The target was the DNA-binding transcriptional regulator AlpA from Actinomycetes.

Target sequence: MLIMNPEGLTLMATTAGKPMTVAEFCTELGIARSTFYDRRQKGRAPRCLKLPNGDLRIRRTDYDRWLSSLEDAA

Starting nanobody, numbered sequentially along the chain: EVQLVESGGGLVQPGRSLTLSCAASGFTDGIYTTGWYRQAPGKQRELVAAILGSRMAYADSVKGRFTISRDNAKNSIYLQMNSLRPEDTALYYCARYQVRGSDSNPVWGQGTQVTVSS

The two are predicted to dock like this:
């Protein structure tokens, strides 16, 4: 009861079609960029696309899947 | 030290609106689920609304009437309560927990009273 259950979530509309930047991901979750990279190194971040220039992107489908894996605590 | 402080409760007439605020302080950087719970006298505490990143959840009894939102710059979450009904009368708590797989110790606020009565 104290821990959020993803089955009770109402999915809010997403920005269709565009993967998130790392900055956008961090802003949305309210974390520092260093926390994101630390979690990624430990296998606790969403799957990322690595662009040819080395930049990372996070597909909305991978973000949603990752969030669901965090929310099932009951 | 970690704290959650609720505010914005009060006595209002049915059909009116209130906005509750929950200010967080002392939390380390991390990924947190924050939510509003309520408890009426003689009833069990129930989830009202929760937010994690862009994902939001609502109890069926409040869908379409209540909206949860977050302002990361102010370390705050809000509950906009519209079309209030007498059955919304309860002590409203903010709770926050860090997601780390399935198990975390939540932090609770002290609660803010909402009373809907004519």

All structures and binding effects were predicted from modelled interfaces, and none was measured.

## Candidate 1

V99I/S102D altered the binder's CDR3, where V99 had packed against target L70 and S102 had no stable partner. Taken as a pair, the mutations were predicted to be binding-neutral, and the starting design remained the current lead. The variant could not be placed reliably, so its contacts were unknown.

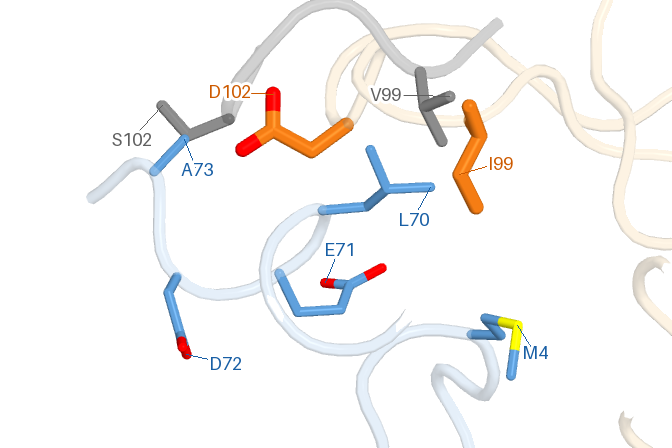
V99I/S102D near target M4 and L70 to A73, with old side chains in gray, new ones in orange and target residues in blue. Only one of the repeated predictions is pictured each time, with dashes for its possible hydrogen bonds; the description keeps to bonds found in a majority of the models.

## Candidate 2

G30D/L52D introduced two aspartates. In CDR1, G30 had grazed target L29, G30 and I31, while L52 in CDR2 had rested on target L67. For this variant, the interface was predicted to bind worse. No dependable pose emerged, but a charge beside the target leucine may have been costly to bury.

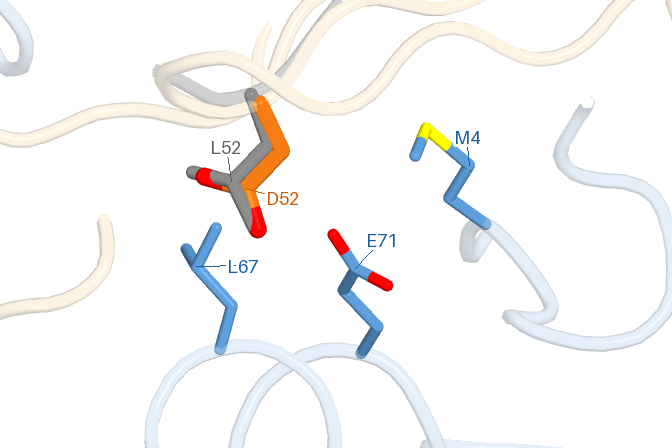
L52D overlaid on the lead's pose, with target M4, L67 and E71.

## Candidate 3

D29S/R55V/S102M changed one residue in each CDR. D29 had touched target I31 and hydrogen-bonded to T35 and the A32 backbone. R55 had lain along target L67 and E71, forming a salt bridge with E71 and hydrogen bonds to S68 and the D64 backbone. S102 had no lasting contact.

Set against the current lead, the variant's predicted binding was inferior. Its placement was uncertain, although the loss of either polar network was a plausible cause.

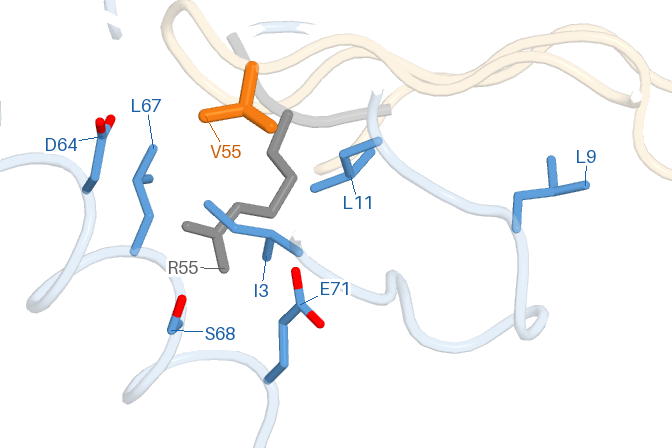
R55V among target residues including D64, L67, S68 and E71.

## Candidate 4

G30V/M56D/V99M replaced the CDR1 glycine near target L29 to I31, a CDR2 methionine that had brushed target T10 and M12, and the valine on target L70. Taken together, the mutations appeared to disfavor binding in the model. Without a reliable pose, the decline could not be traced to any one of them.

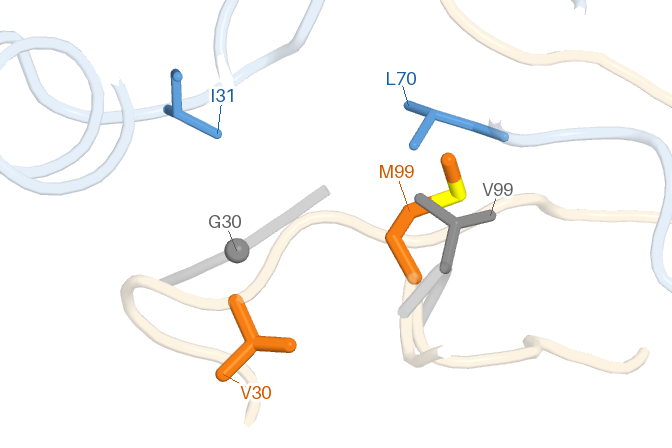
V99M and G30V superimposed on the lead's pose, with target I31 and L70.

## Candidate 5

L52R/G53Y/Y97W enlarged three residues. L52 had contacted target L67, its neighbor G53 had lightly touched target E28, L29 and Y63, and Y97 in CDR3 had leaned on target M4. The resulting interface was expected to bind less well. The new contacts were unresolved, but the added bulk may have crowded CDR2 against the target helices.

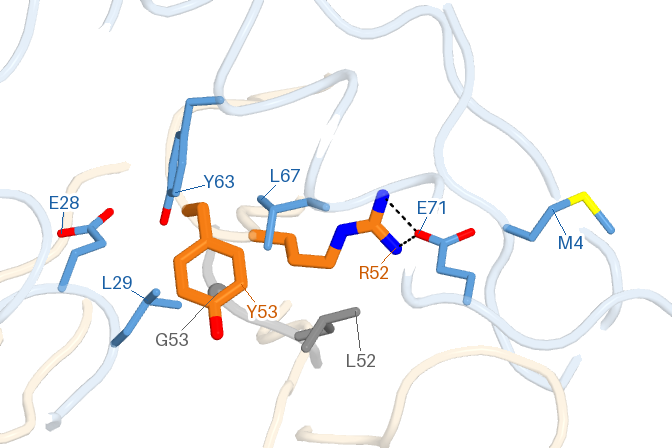
G53Y and L52R with target M4, E28, L29, Y63, L67 and E71.

## Candidate 6

D29G/G101A/S104E removed the CDR1 side chain bonded to target A32 and T35 and changed two CDR3 residues without steady partners. Compared with the current lead, its computed binding was weaker. No clear pose was obtained. As in candidate 3, losing the D29 hydrogen bonds could have contributed, though neither candidate isolated that change.

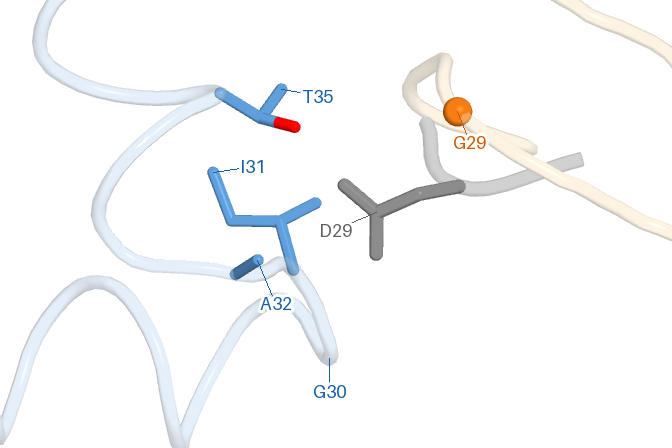
D29G laid over the lead's pose, beside target G30, I31, A32 and T35.

## Candidate 7

G53N/A57W replaced two small CDR2 residues. G53 had skimmed target E28, L29 and Y63, and A57 had packed against target L9. Together, the mutations were predicted to disfavor binding. The geometry remained uncertain, and limited room at either site was one possible explanation.

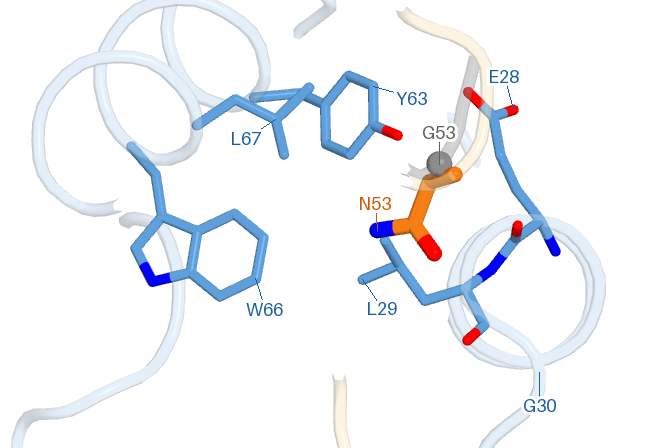
G53N overlaid on the lead's pose, with target residues including E28, L29, Y63 and W66.

## Candidate 8

S54R/R55I/M56H rewrote a stretch of CDR2. S54 had hydrogen-bonded to target E28 and Y63, R55 had engaged target D64, L67, S68 and E71, and M56 had just reached target T10 and M12. For this variant, the modelled interface bound worse. It had no trustworthy pose, but isoleucine, like valine before it, could not supply the salt bridge of R55, which may have mattered.

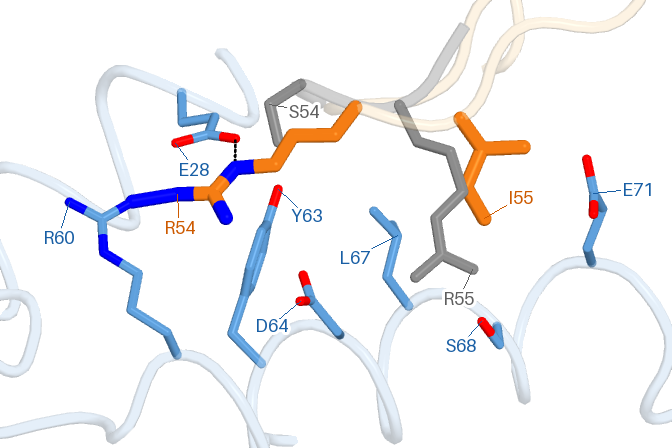
S54R and R55I near target E28, R60, Y63, D64, L67, S68 and E71.

## Candidate 9

T28I/Y97L/S102D exchanged the tyrosine on target M4, along with a residue each in CDR1 and CDR3 that lacked stable contacts. Its predicted binding was indistinguishable from that of the current lead.

I28 and L97 found no consistent partner, and D102 only grazed target R39. The backbones of binder R100 and G101 gained hydrogen bonds to target L70 and R44, respectively, perhaps offsetting the lost packing.

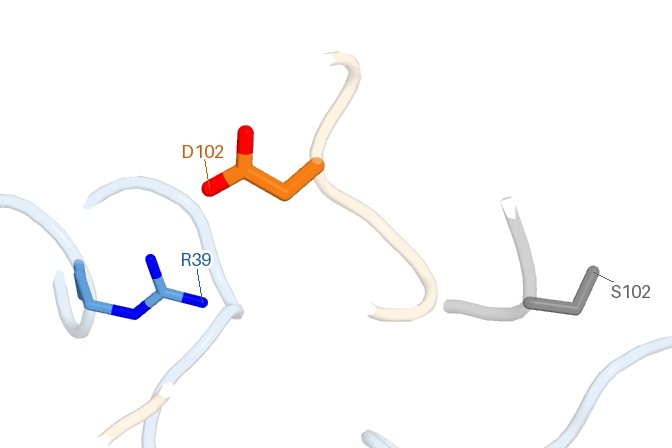
S102D beside target R39, with the earlier binder laid onto the new pose.

## Candidate 10

P106M replaced a CDR3 proline that had rested on target L2. Taken on its own, it appeared binding-neutral in the prediction. The pose shifted and M106 made no persistent contact, suggesting that the proline's packing was dispensable.

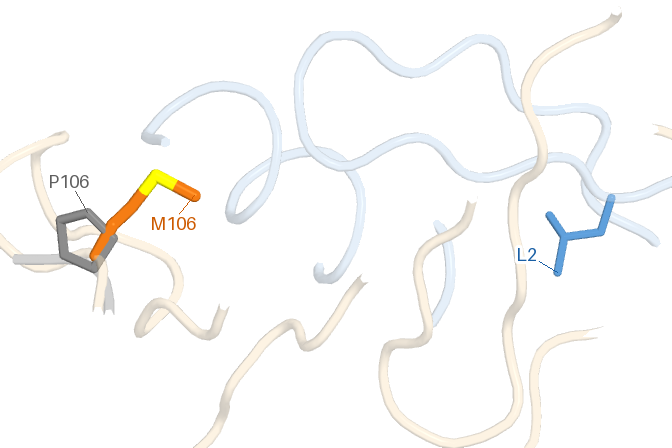
P106M with target L2.

## Candidate 11

M56R put a positive charge where CDR2 had faintly touched target T10 and M12. The interface was predicted to bind no differently. R56 had no steady partner, consistent with a peripheral position that contributed little.

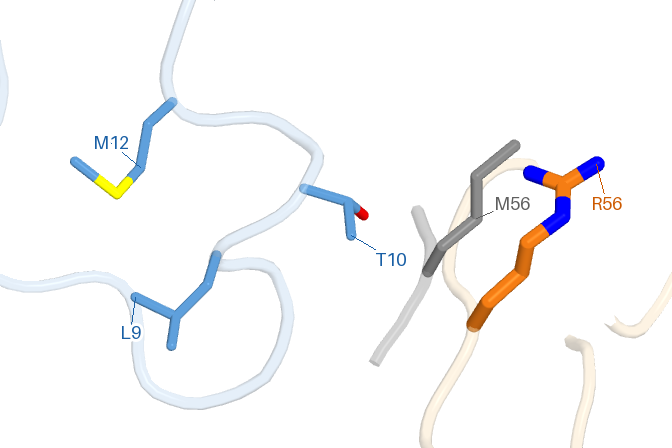
M56R near target L9, T10 and M12.

## Candidate 12

L52Y/A57T altered the CDR2 residues that had packed against target L67 and L9, respectively. Set against the current lead, its modelled binding was inferior. The variant was not positioned with confidence. Both replacements were larger and more polar, and either may have fitted poorly against a target leucine.

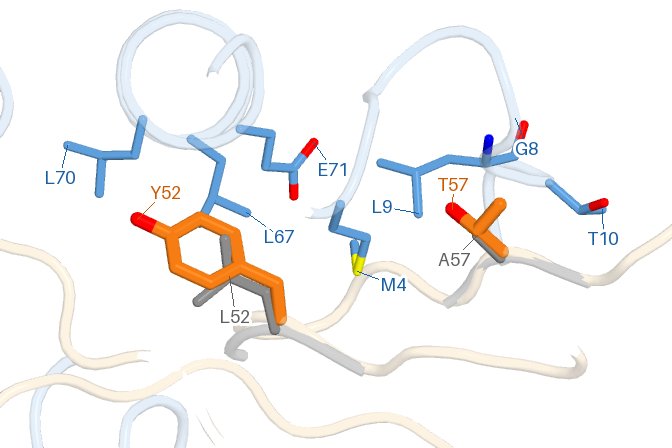
L52Y/A57T superimposed on the lead's pose, with target residues including L9, L67, L70 and E71.

## Candidate 13

A57L/Y97I placed branched aliphatic residues at the binder's contacts with target L9 and M4. As a pair, they were computed to disfavor binding, and no reliable contacts could be assigned. Every enlargement of A57 so far had accompanied a decline, hinting at restricted space, but each had come with another mutation.

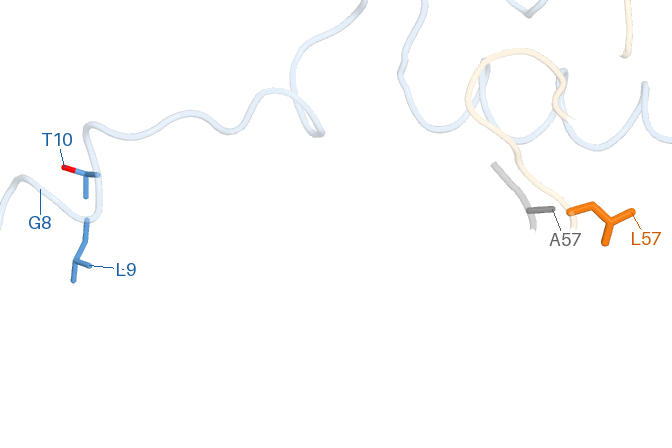
A57L beside target G8, L9 and T10.

## Candidate 14

T33I/Y97L/V99I changed the CDR1 and CDR3 residues on target M4, together with the valine on target L70. For this variant, the interface was expected to bind about as well as before.

I33 brushed target L2, L97 packed against that same leucine, and I99 retained target L70, while binder S54 lost its backbone hydrogen bond to target E28. One set of hydrophobic contacts seemed to have been traded for a comparable one. The starting design was still the current lead.

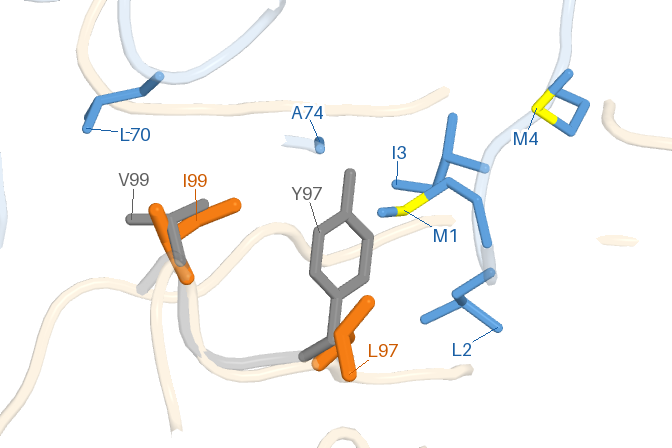
V99I and Y97L with target M1 to M4, L70 and A74.

## Candidate 15

A50Y enlarged a CDR2 alanine that had made only marginal contact with target M4. Set against the current lead, its predicted binding was superior, and the mutation was carried forward.

Y50 packed against target E71 and hydrogen-bonded to it. The pose shifted, and binder L52 gained contact with target L70. Tyrosine probably suited the site because it could reach the target helix, offering a ring to the glutamate's aliphatic portion as well as a hydrogen-bond donor.

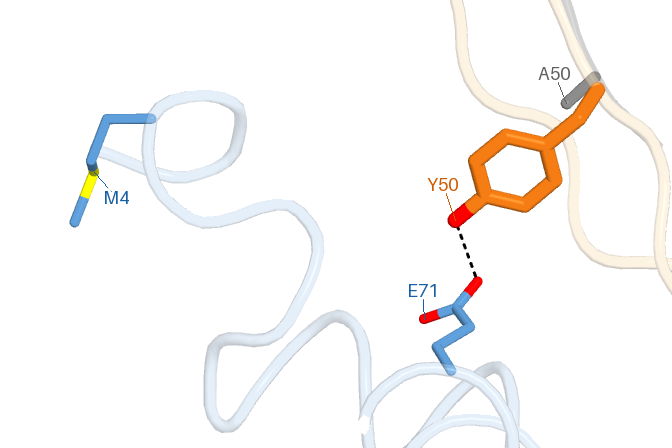
A50Y with target M4 and E71.

## Candidate 16

T33I/T34D/G101D changed two CDR1 residues and one in CDR3, none of which had a stable contact in the A50Y lead. The interface was predicted to bind better, and this variant became the current lead.

In a shifted pose, I33 packed against target L2, D101 lay against target R44 in a salt bridge, and D34 had no regular partner. Framework N72 gained contact with target G30, whereas binder S54 lost its hydrogen bonds to target Y63 and framework R70 lost its bond to the target E28 backbone. The charge pair and new packing plausibly outweighed these losses, although no mutation could be credited individually.

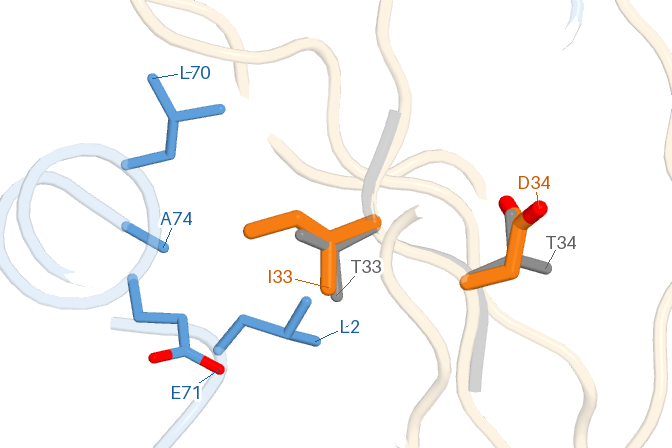
T33I and T34D near target L2, L70, E71 and A74, with the earlier binder laid onto the new pose.

## Candidate 17

L52Q/Y58Q/V99Y replaced three packing residues. L52 had contacted target L67, L70 and E71, and V99 had also met target L70. Y58 in CDR2 had rested on target M12 and shared a backbone hydrogen bond with target T10.

Taken together, the mutations were predicted to disfavor binding strongly. No credible pose resulted, but disrupted hydrophobic packing around target L67 and L70, or at M12, was a reasonable explanation.

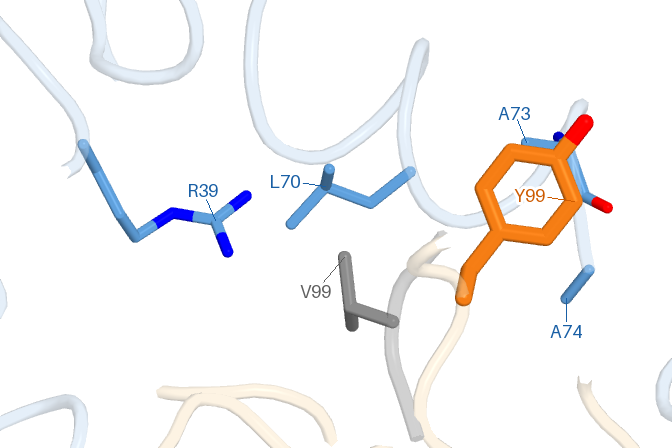
V99Y overlaid on the lead's pose, with target R39, L70, A73 and A74.

## Candidate 18

Y50A/Y97L removed two tyrosines. In the current lead, Y50 had packed against target I3, L9 and E71 and hydrogen-bonded to E71, while Y97 had touched target L2 and A74. For this variant, the modelled interface bound far worse.

A50 merely grazed target M4 and L9, L97 kept only target A74, and binder I31 lost contact with target L29. The reversion at position 50 was the likelier cause, since A50Y had helped alone and Y97L had been tolerated in earlier combinations. Y97 could, however, have become more important after the pose shifted.

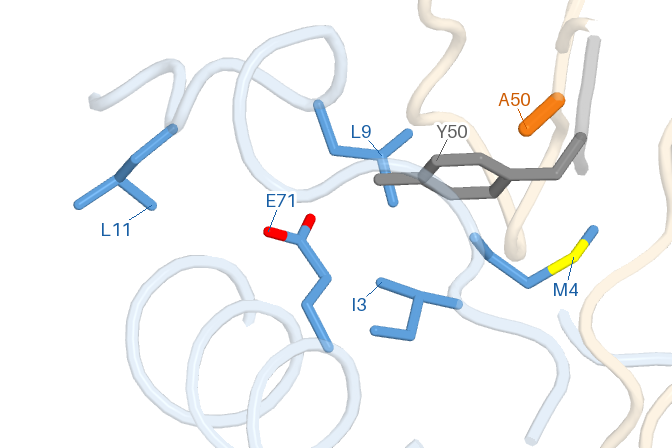
Y50A among target I3, M4, L9, L11 and E71.

## Candidate 19

S54K/P106M replaced a CDR2 serine that had touched target T14 and E28 and hydrogen-bonded to the latter, plus a CDR3 proline that no longer had a steady contact. Set against the current lead, its predicted binding was superior, and both mutations were kept.

K54 packed against target E28 without a salt bridge, and M106 had no stable partner. Elsewhere, binder I31 gained contact with target I31, binder I33 reached target L70, and binder Y97 hydrogen-bonded to the target A73 backbone. These adjustments, or a positive charge near target E28, may have produced the gain. P106M had been neutral alone, which pointed toward S54K, albeit from a different background. Arginine at position 54 had appeared in a poorer variant, but that one also lacked R55.

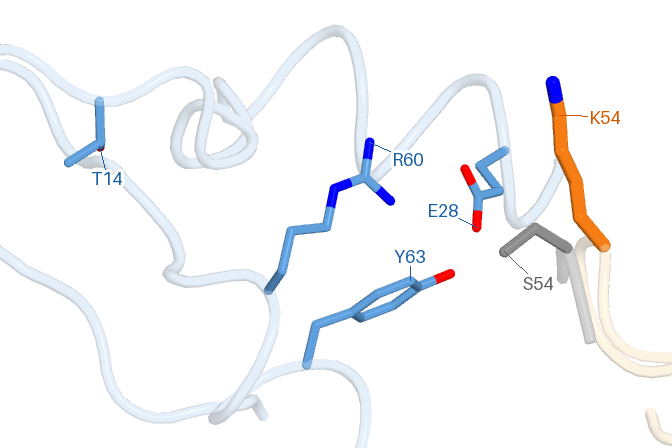
S54K with target T14, E28, R60 and Y63.

## Final design and target preferences

Candidate 19 was the best design overall. It carried T33I/T34D/A50Y/S54K/G101D/P106M, had a confidently modelled interface, and was predicted to bind far better than the starting nanobody.

Final sequence: EVQLVESGGGLVQPGRSLTLSCAASGFTDGIYIDGWYRQAPGKQRELVAYILGKRMAYADSVKGRFTISRDNAKNSIYLQMNSLRPEDTALYYCARYQVRDSDSNMVWGQGTQVTVSS

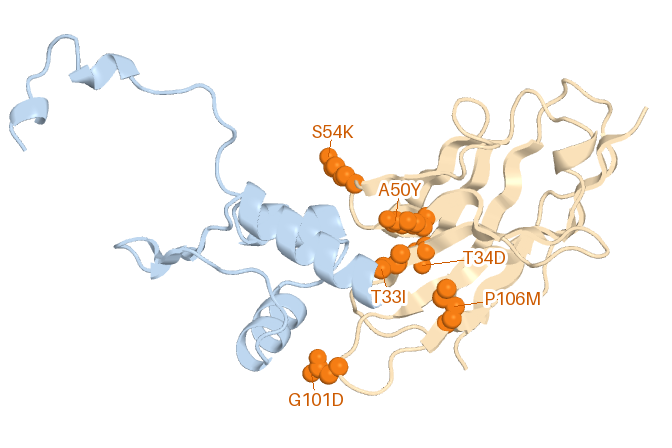
The final complex, with the target in pale blue, the binder in pale orange and side chains that differ from the start as orange spheres.

The predictions favored a binder that covered the target helix from D64 to E71 with both hydrophobic and polar contacts. Aliphatic side chains at binder positions 33, 52 and 99 met target L70, with L52 also covering L67. Tyrosine at position 50, the only gain demonstrated by a single mutation, hydrogen-bonded to target E71, and arginine at 55 formed salt bridges with target D64 and E71.

Around this core, the favored design placed aspartate at binder position 29 to bond with target A32 and T35, isoleucine at 31 against target L29, I31, R39 and W66, and tyrosine at 97 by target A73 and A74. It also matched charges, with binder D101 at target R44 and binder K54 near target E28. Binder positions 34, 56, 102 and 106 offered little direct contact.

The predictions disfavored variants that removed binder D29, Y50 or R55, put polar, charged or aromatic residues in place of L52, or enlarged G53 or A57. All of these losses arose in combinations, so the cost of each individual mutation remained an inference.